# A nanobody against a bacterial surface antigen domain

The binder covers a helical face of a bacterial surface antigen domain-containing protein and the edge of a strand near the target's C-terminus. It is a 122-residue nanobody with three binding loops, CDR1 to CDR3. All structures and binding outcomes here are computed, with nothing measured.

Target sequence: MMNDYDRKQQENAVFFALNNLKTGQLTRWYNGNTGARGTVKVSMSYPQGSGYCRVLMSQIYYNNKKRDFSETACINSIDNTWRFVR

Starting binder: EVQLQASGGGFVQPGGSLRLSCAASGATLGVLTMGWFRQAPGKEREFVSAIGRENVNLHYYADSVKGRFTISRDNSKNTVYLQMNSLRAEDTATYYCAWLVRLNPDEVKLYWGQGTQVTVSS

Co-folded model of the target and the binder:
């Protein structure tokens, strides 16, 4: 179970990647106090309506465990709001 | 509702320095990242730098500005700064600050400030 600080690090990395990285780029975080670390990569971007969507691939390591998962979020030019696709 | 005010632009010679400020007013609960973008005439807006919220040591820089620009924040003033050193002609642009703010578990909104002009010329 990740602590709150490390969950916030992952959250910031996700939104940094969504808004700022080019497709194929990644960002990383690391907590020297817990040894937890993560990477978030923008694996795909595609147009959708008045904006676009991005697919992110995350890898998180903590307590000798690894989690891999993907998320998709879309933003439109009307309200400038990112929404995750369920 | 968050409103952003960017300031600190101006005219400077190559090699000079400027410090941009972006102050936020309104509710700042839920802020995730704060950053700077720039746009030169006839070009697309490009990322410059971003910083995470107070307890997150995430600093990001575009390759073109690494080593020359430094992003920082003052949480007591709800302000993010961009220190720009060793300025070059290609840094000439309108600089915009942008904040990402969580509205609820499913929605994160991108707020833009009005631009501040930076002109680097002999």
């Amino acid at each position: 179970m990740m602590n709150d600080y490390d969950r916030k690090q992952q959250e910031n990395a996700v939104f940094f990647a969504l808004n700022n990285l080019k497709t194929g780029q990644l960002t990383r975080w690391y907590n020297g106090n817990t040894g937890a670390r993560g990477t978030v990569k923008v694996s795909m971007s595609y147009p959708q309506g008045s904006g676009y969507c991005r697919v992110l691939m995350s890898q998180i390591y903590y307590n000798n465990k690894k989690r891999d998962f993907s998320e998709t979020a879309c933003i439109n030019s009307i309200d400038n709001t990112w929404r995750f696709v369920r | 509702e968050v409103q952003l005010q960017a300031s600190g632009g101006g005219f400077v010679q190559p090699g000079g320095s400027l410090r941009l400020s972006c102050a936020a007013s309104g509710a700042t609960l839920g802020v995730l990242t704060m950053g700077w973008f720039r746009q030169a005439p006839g070009k697309e807006r490009e990322f410059v730098s971003a910083i995470g919220r107070e307890n997150v040591n995430l600093h990001y820089y575009a390759d073109s500005v690494k080593g020359r620009f430094t992003i920082s924040r003052d949480n007591s003033k709800n302000t993010v700064y961009l220190q720009m050193n060793s300025l070059r002609a290609e840094d000439t642009a309108t600089y915009y600050c942008a904040w990402l703010v969580r509205l609820n578990p499913d929605e994160v909104k991108l707020y833009w400030g009005q631009g501040t002009q930076v002109t680097v010329s002999s």

Numbering runs sequentially along each chain and follows no antibody scheme. Every substitution is made in the binder, on the running best, which is initially the starting design.

## Round 1: aspartate in place of Thr33

Thr33, in CDR1, rests against target Asn12. With aspartate in place, the binder is predicted to fall far short of the running best. No reliable pose emerges, so the contacts cannot say why. The new charge may be poorly accommodated in this version of the interface.

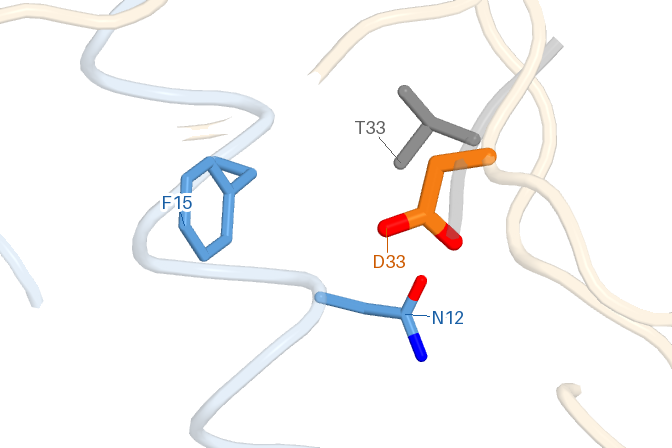
Aspartate in place of Thr33, overlaid on the earlier pose near target Asn12 and Phe15, with the old side chain gray, the new one orange and target residues blue. In every panel, a dashed line is a polar contact in that particular model; the text goes by what most predictions agree on, which may be fewer bonds.

## Round 2: tyrosine in place of Leu32 and Asp106, glycine in place of Leu58

Leu32 (CDR1) touches target Glu11 and Phe15, Leu58 (CDR2) meets Asn12, and Asp106 (CDR3) forms a salt bridge with Arg86. The substitutions leave the predicted hold far looser. The pose is uncertain, and added bulk, lost packing or lost charge could each be responsible.

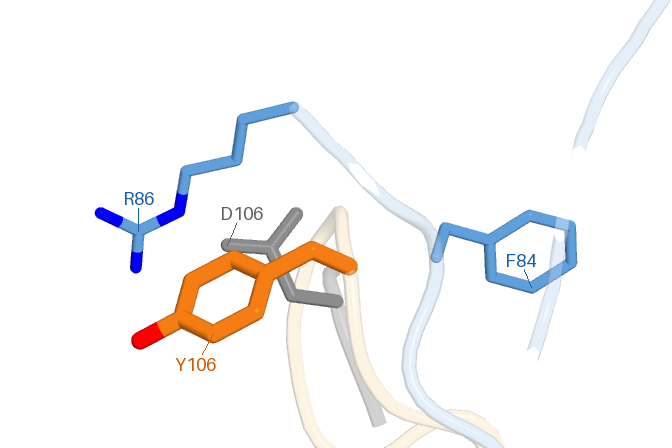
Tyrosine in place of Asp106, with target Phe84 and Arg86.

## Round 3: tyrosine in place of Ala50 and Leu110, proline in place of Val108

Ala50 (CDR2) lies against target Phe16. In CDR3, Val108 and Leu110 touch target Phe15 and Asn19, and their backbones hydrogen-bond to Trp82 and Asn80, respectively. The trio may render the binder far less potent, according to the model, which finds no dependable pose. Proline lacks an amide hydrogen and could disrupt backbone pairing, but its effect is not isolated.

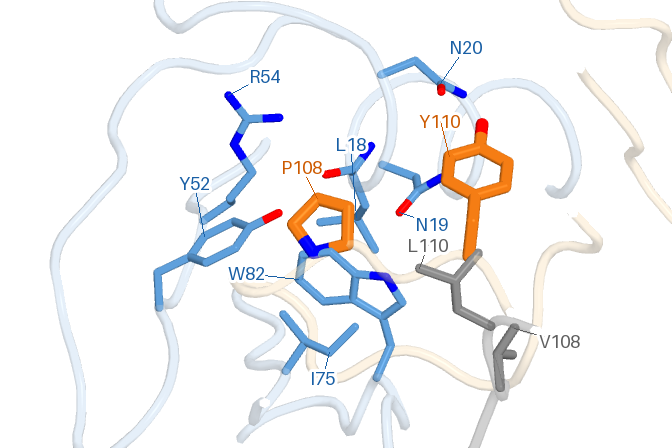
Tyrosine in place of Leu110 and proline in place of Val108, overlaid on the earlier pose near target Asn19, Ile75 and Trp82.

## Round 4: asparagine in place of Leu32

Leu32 sits against Glu11 and Phe15 on the target helix. With asparagine in place, the binder is expected to underperform the running best by a wide margin. Its placement is uncertain, but a polar amide is plausibly a poor partner for the phenylalanine ring.

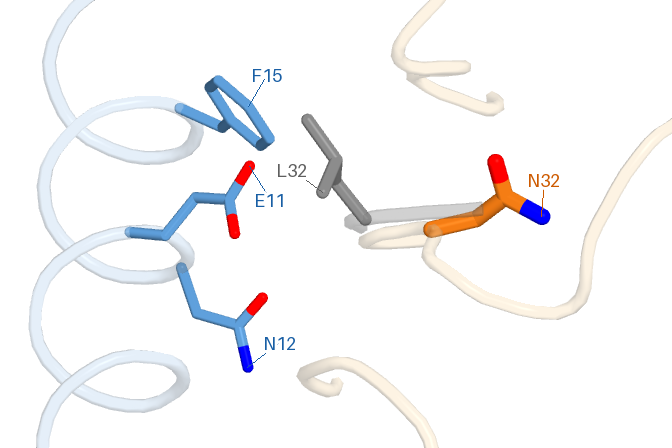
Asparagine in place of Leu32, with target Glu11, Asn12 and Phe15.

## Round 5: serine in place of Arg102

Arg102, in CDR3, makes a salt bridge with target Glu11. Serine leaves the computed hold much looser. No pose can be trusted, though serine probably lacks both the reach and the charge to engage the glutamate.

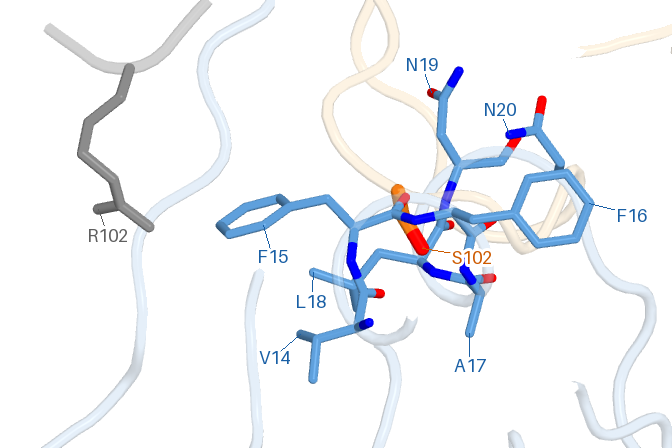
Serine in place of Arg102, overlaid on the earlier pose beside target Val14 through Asn20.

## Round 6: tyrosine in place of Leu110

Leu110 contacts target Asn19 and pairs its backbone with Asn80. Tyrosine alone may render the binder far less potent, by prediction. The model settles on no convincing pose, and the ring may be too large for this spot. This substitution could be enough to account for round 3.

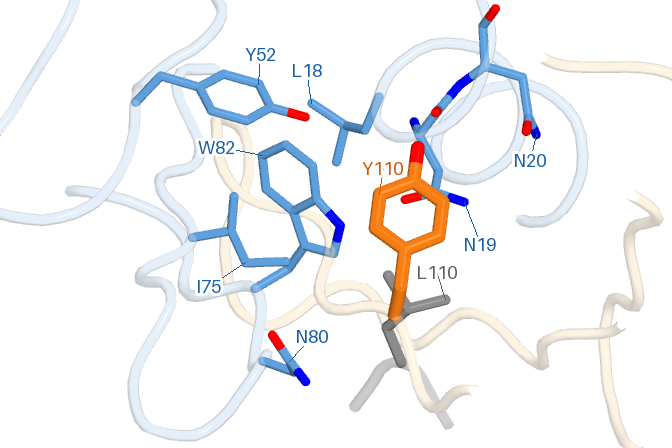
Tyrosine in place of Leu110, overlaid on the earlier pose near target Asn19, Ile75, Asn80 and Trp82.

## Round 7: isoleucine in place of Leu58

Leu58 leans on target Asn12. With isoleucine in place, the binder appears to match the running best in predicted binding. Ile58 keeps that contact and adds Gln9, but the similar side chain seems to offer little more. Leucine stays.

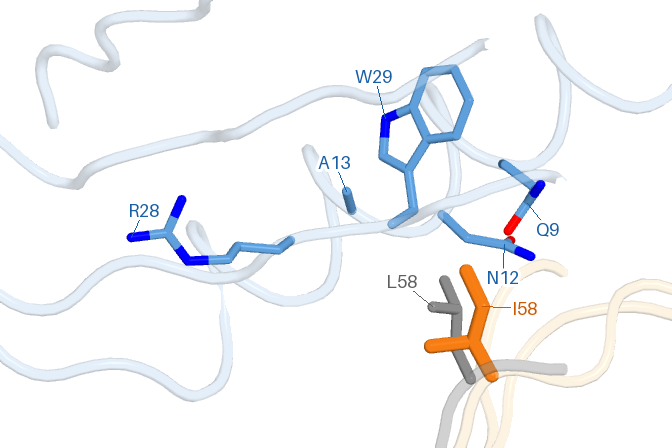
Isoleucine in place of Leu58, with target Gln9, Asn12 and Trp29.

## Round 8: asparagine in place of Arg53, aspartate in place of Asn57

In CDR2, Arg53 grazes target Asn12 and Asn57 grazes Tyr5. The pair leaves the modelled hold about as it was. Asn53 hydrogen-bonds to Asn12, Asp57 makes no lasting contact, and binder Val56 loses target Lys8. Gains and losses may cancel, and neither substitution is kept.

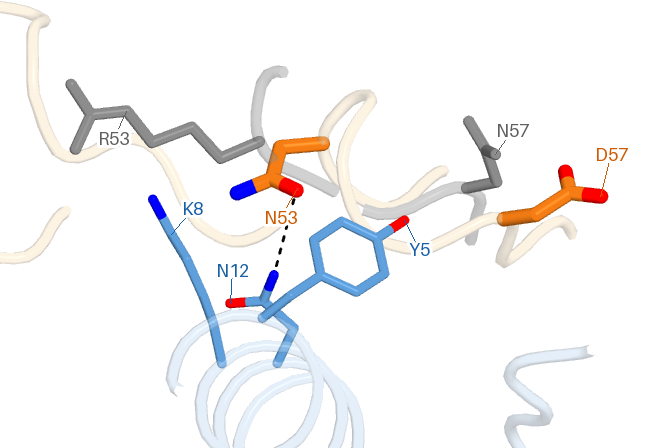
Asparagine in place of Arg53 and aspartate in place of Asn57, with target Tyr5, Lys8 and Asn12.

## Round 9: tyrosine in place of Leu58, glutamine in place of Glu107

Leu58 touches target Asn12, while Glu107 (CDR3) lies along Thr81 and Arg83, forming a salt bridge with the latter. The model suggests that these substitutions render the binder less potent. With the pose in doubt, crowding at 58 cannot be separated from the change at 107.

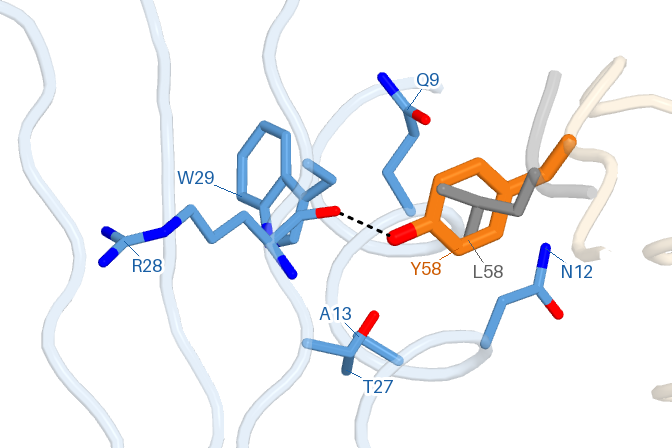
Tyrosine in place of Leu58, with target Gln9, Asn12, Thr27 and Trp29.

## Round 10: arginine in place of Pro105

Pro105, in CDR3, has no consistent contact with the target. With arginine in place, the binder is predicted to outbind the running best, and it takes over that role. Arg105 makes no stable contact here either, but binder Leu110 now reaches target Ile75. Removing the rigid proline may let the loop settle better.

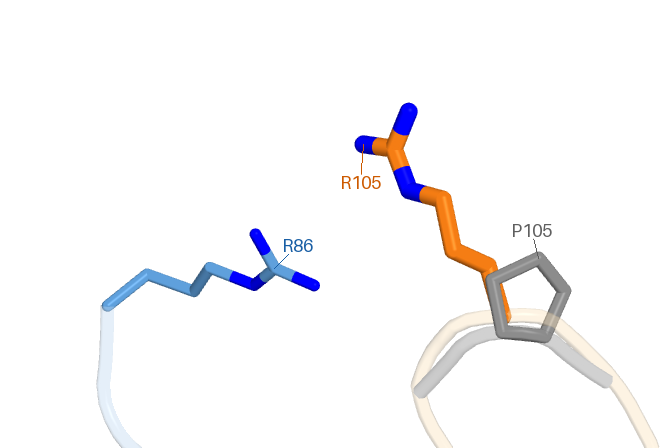
Arginine in place of Pro105, with target Arg86.

## Round 11: aspartate in place of Thr33, threonine in place of Leu58, alanine in place of Val108

Thr33 now only brushes target Asn12, which Leu58 still contacts. Val108 meets target Phe15 and pairs with the Trp82 backbone. The substitutions leave the predicted hold tighter, and all three carry forward.

Asp33 lies against target Phe16 and hydrogen-bonds to Asn20, while Thr58 has no regular partner. Ala108 keeps valine's contacts, and binder Asp106 gains a backbone hydrogen bond with target Phe84. No one substitution can take the credit. The contrast with round 1 suggests that Asp33 depends on its setting, perhaps on Arg105 or the smaller side chains at 58 and 108.

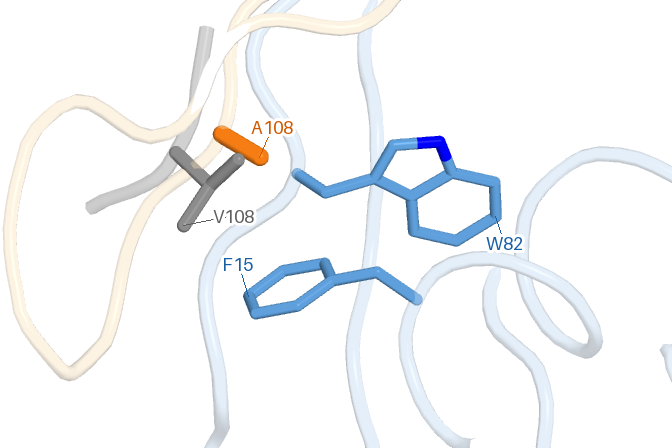
Alanine in place of Val108, with target Phe15 and Trp82.

## Round 12: isoleucine in place of Leu32

Leu32 at this stage touches target Phe15. Isoleucine may render the binder more potent, the model indicates, and joins the running best. It retains Phe15 and adds Asn12, so branching nearer the backbone probably fits the helix more closely.

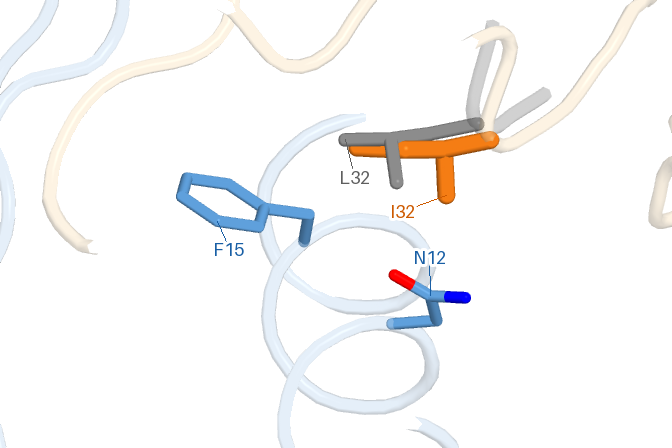
Isoleucine in place of Leu32, with target Asn12 and Phe15.

## Round 13: tryptophan in place of Ile32

Ile32 bridges target Asn12 and Phe15. With tryptophan in place, the binder is predicted to trail the running best badly. Trp32 finds no steady partner. Binder Asp33 loses target Phe16 and Tyr60 loses Leu21 and Thr27, while Phe47 gains Phe16 and Val56 gains Tyr5 and Lys8. The large ring seems to shift the whole binder.

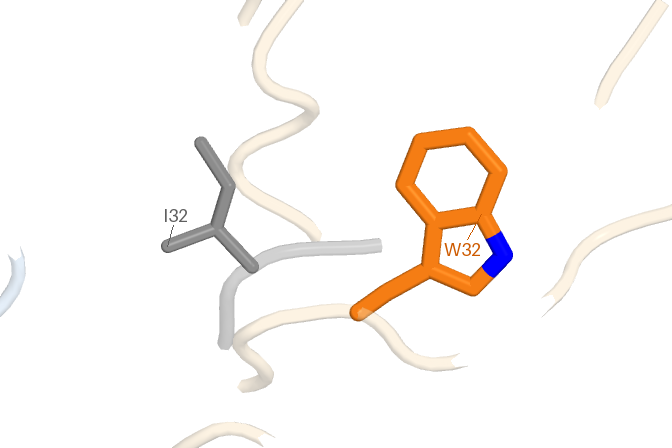
Tryptophan in place of Ile32, with the old binder overlaid on the new pose and no target residue near enough to draw.

## Round 14: serine in place of Gly52, isoleucine in place of Leu100, glutamine in place of Leu110

Gly52 (CDR2) skims target Phe16, Leu100 (CDR3) touches Phe15 and Asn19, and Leu110 contacts Asn19 and the Asn80 backbone. The changes leave the computed hold looser. Ser52 makes no lasting contact, and Ile100 loses Phe15. Gln110 keeps the backbone bond, hydrogen-bonds to Asn19 and touches Ile75. Reduced packing on the phenylalanines may outweigh these contacts, though no substitution is isolated.

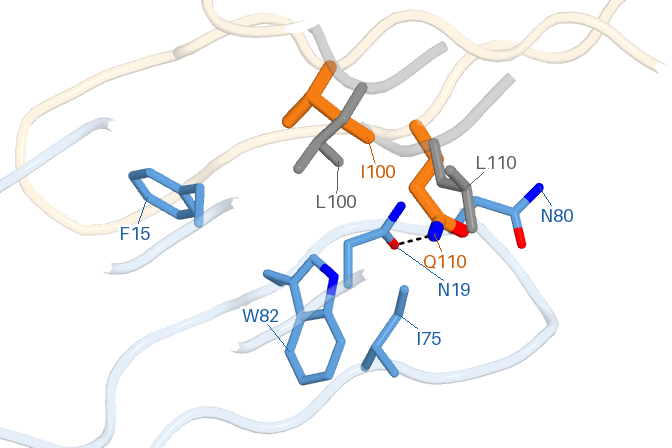
Glutamine in place of Leu110 and isoleucine in place of Leu100, with target Phe15, Asn19, Ile75 and Asn80.

## Round 15: alanine in place of Gly52, aspartate in place of Asn55

Gly52 only just reaches target Phe16, and Asn55 (CDR2) hydrogen-bonds to Gln9. The pair may render the binder more potent, by prediction, and both enter the running best. Ala52 packs against Phe16, while Asp55 gives up the Gln9 bond. The added methyl is the likelier source of the gain, but it is not tested alone.

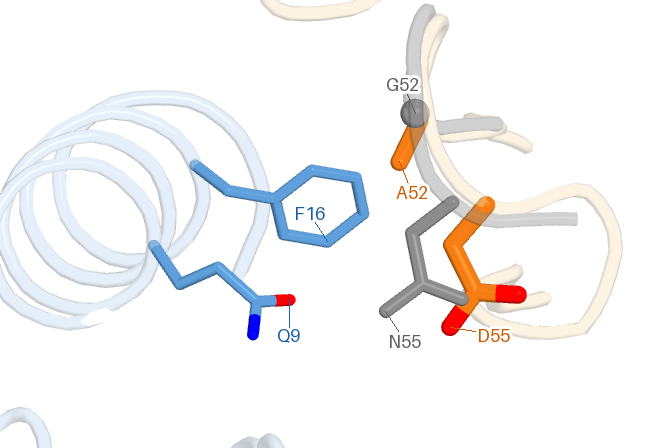
Aspartate in place of Asn55 and alanine in place of Gly52, with target Gln9 and Phe16.

## Round 16: methionine in place of Glu107

Glu107 contacts target Thr81 and forms a salt bridge with Arg83. With methionine in place, the binder appears to equal the running best in the model. Met107 still lies along both residues, suggesting that packing can make up for the lost charge. Glutamate is retained.

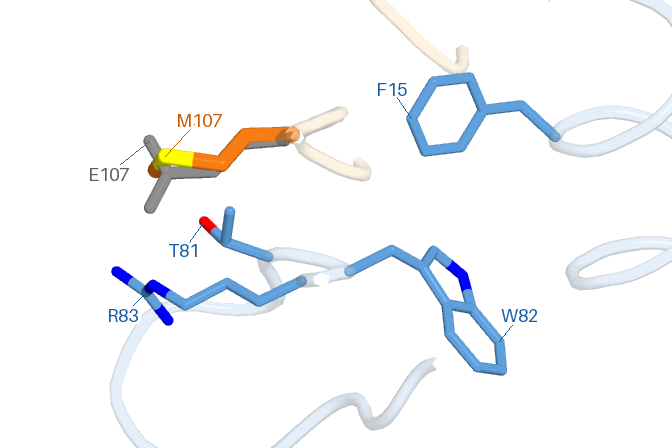
Methionine in place of Glu107, with target Thr81, Trp82 and Arg83.

## Round 17: tryptophan in place of Arg102

Arg102 lies against target Glu11 and Phe15, pairing its charge with the glutamate. Tryptophan leaves the expected hold looser. It keeps both partners, hydrogen-bonds to Glu11 and adds Phe84. However, the salt bridge goes, as does one that binder Arg105 has by now formed with Glu11. Extra packing apparently cannot replace them.

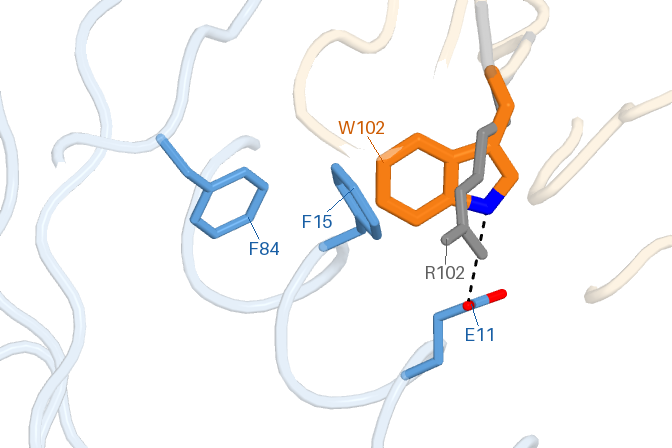
Tryptophan in place of Arg102, with the old binder overlaid on the new pose near target Glu11, Phe15 and Phe84.

## Round 18: leucine in place of Ile32, lysine in place of Arg102, phenylalanine in place of Leu110

Ile32 touches target Asn12 and Phe15, Arg102 engages Glu11 and Phe15, and Leu110 meets Asn19 and the Asn80 backbone. The combination may render the binder far less potent, as modelled. Leu32 loses Asn12. Lys102 keeps its salt bridge but loses Phe15, and Arg105 parts from Glu11. Phe110 retains leucine's contacts and also packs against Asn80. Reversing round 12 probably contributes, and the ring at 110 recalls round 6, but their shares are unknown.

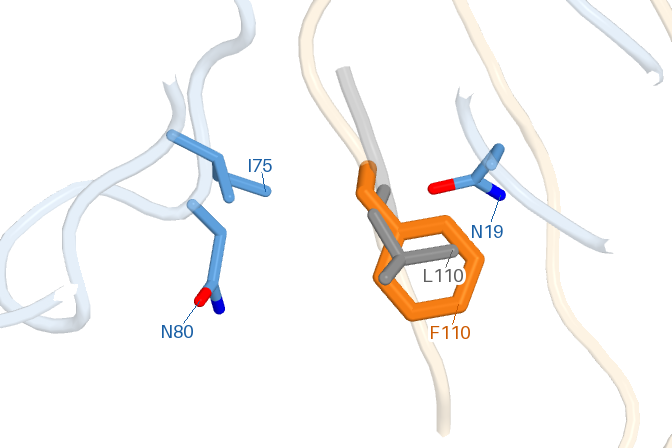
Phenylalanine in place of Leu110, with target Asn19, Ile75 and Asn80.

## The resulting design

The best design overall comes from round 15 and carries Ile32, Asp33, Ala52, Asp55, Thr58, Arg105 and Ala108. It is predicted to bind far better than the start, with a confidently modelled interface.

Final binder: EVQLQASGGGFVQPGGSLRLSCAASGATLGVIDMGWFRQAPGKEREFVSAIAREDVNTHYYADSVKGRFTISRDNSKNTVYLQMNSLRAEDTATYYCAWLVRLNRDEAKLYWGQGTQVTVSS

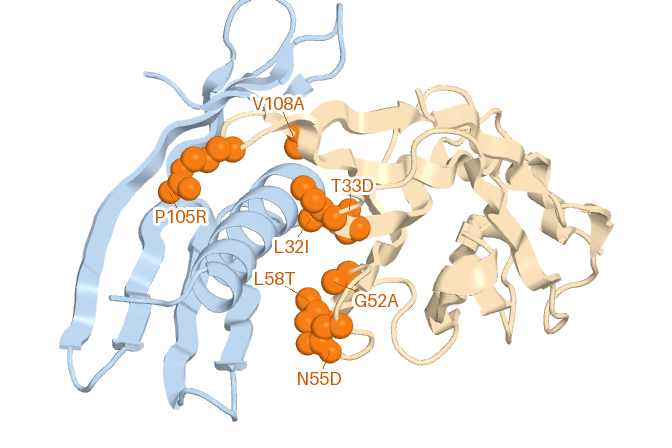
The final complex, with the target pale blue, the binder pale orange and side chains that differ from the start as orange spheres.

## What the target wants

The predictions favor compact nonpolar side chains around the target's two helical phenylalanines: binder Ile32, Leu100 and Ala108 on Phe15, and Ala50 and Ala52 on Phe16. Thr58 and framework Tyr60 also cover Phe16 in the final model, with Tyr60 hydrogen-bonding to target Leu26 and Thr27. Binder Asp33 and framework Phe47 meet target Asn20, though the aspartate is favored only alongside other substitutions.

Target Glu11 appears to want positive charge, best supplied by binder Arg102 and joined by Arg105, despite the latter's closeness to target Arg7. Along the target's edge, the backbones of binder residues 106, 108 and 110 pair with Phe84, Trp82 and Asn80. Leucine suits 110, while 107 accepts glutamate or methionine.

The predictions argue against asparagine or large rings at 32, aromatic side chains at 110, and giving up the arginine at 102.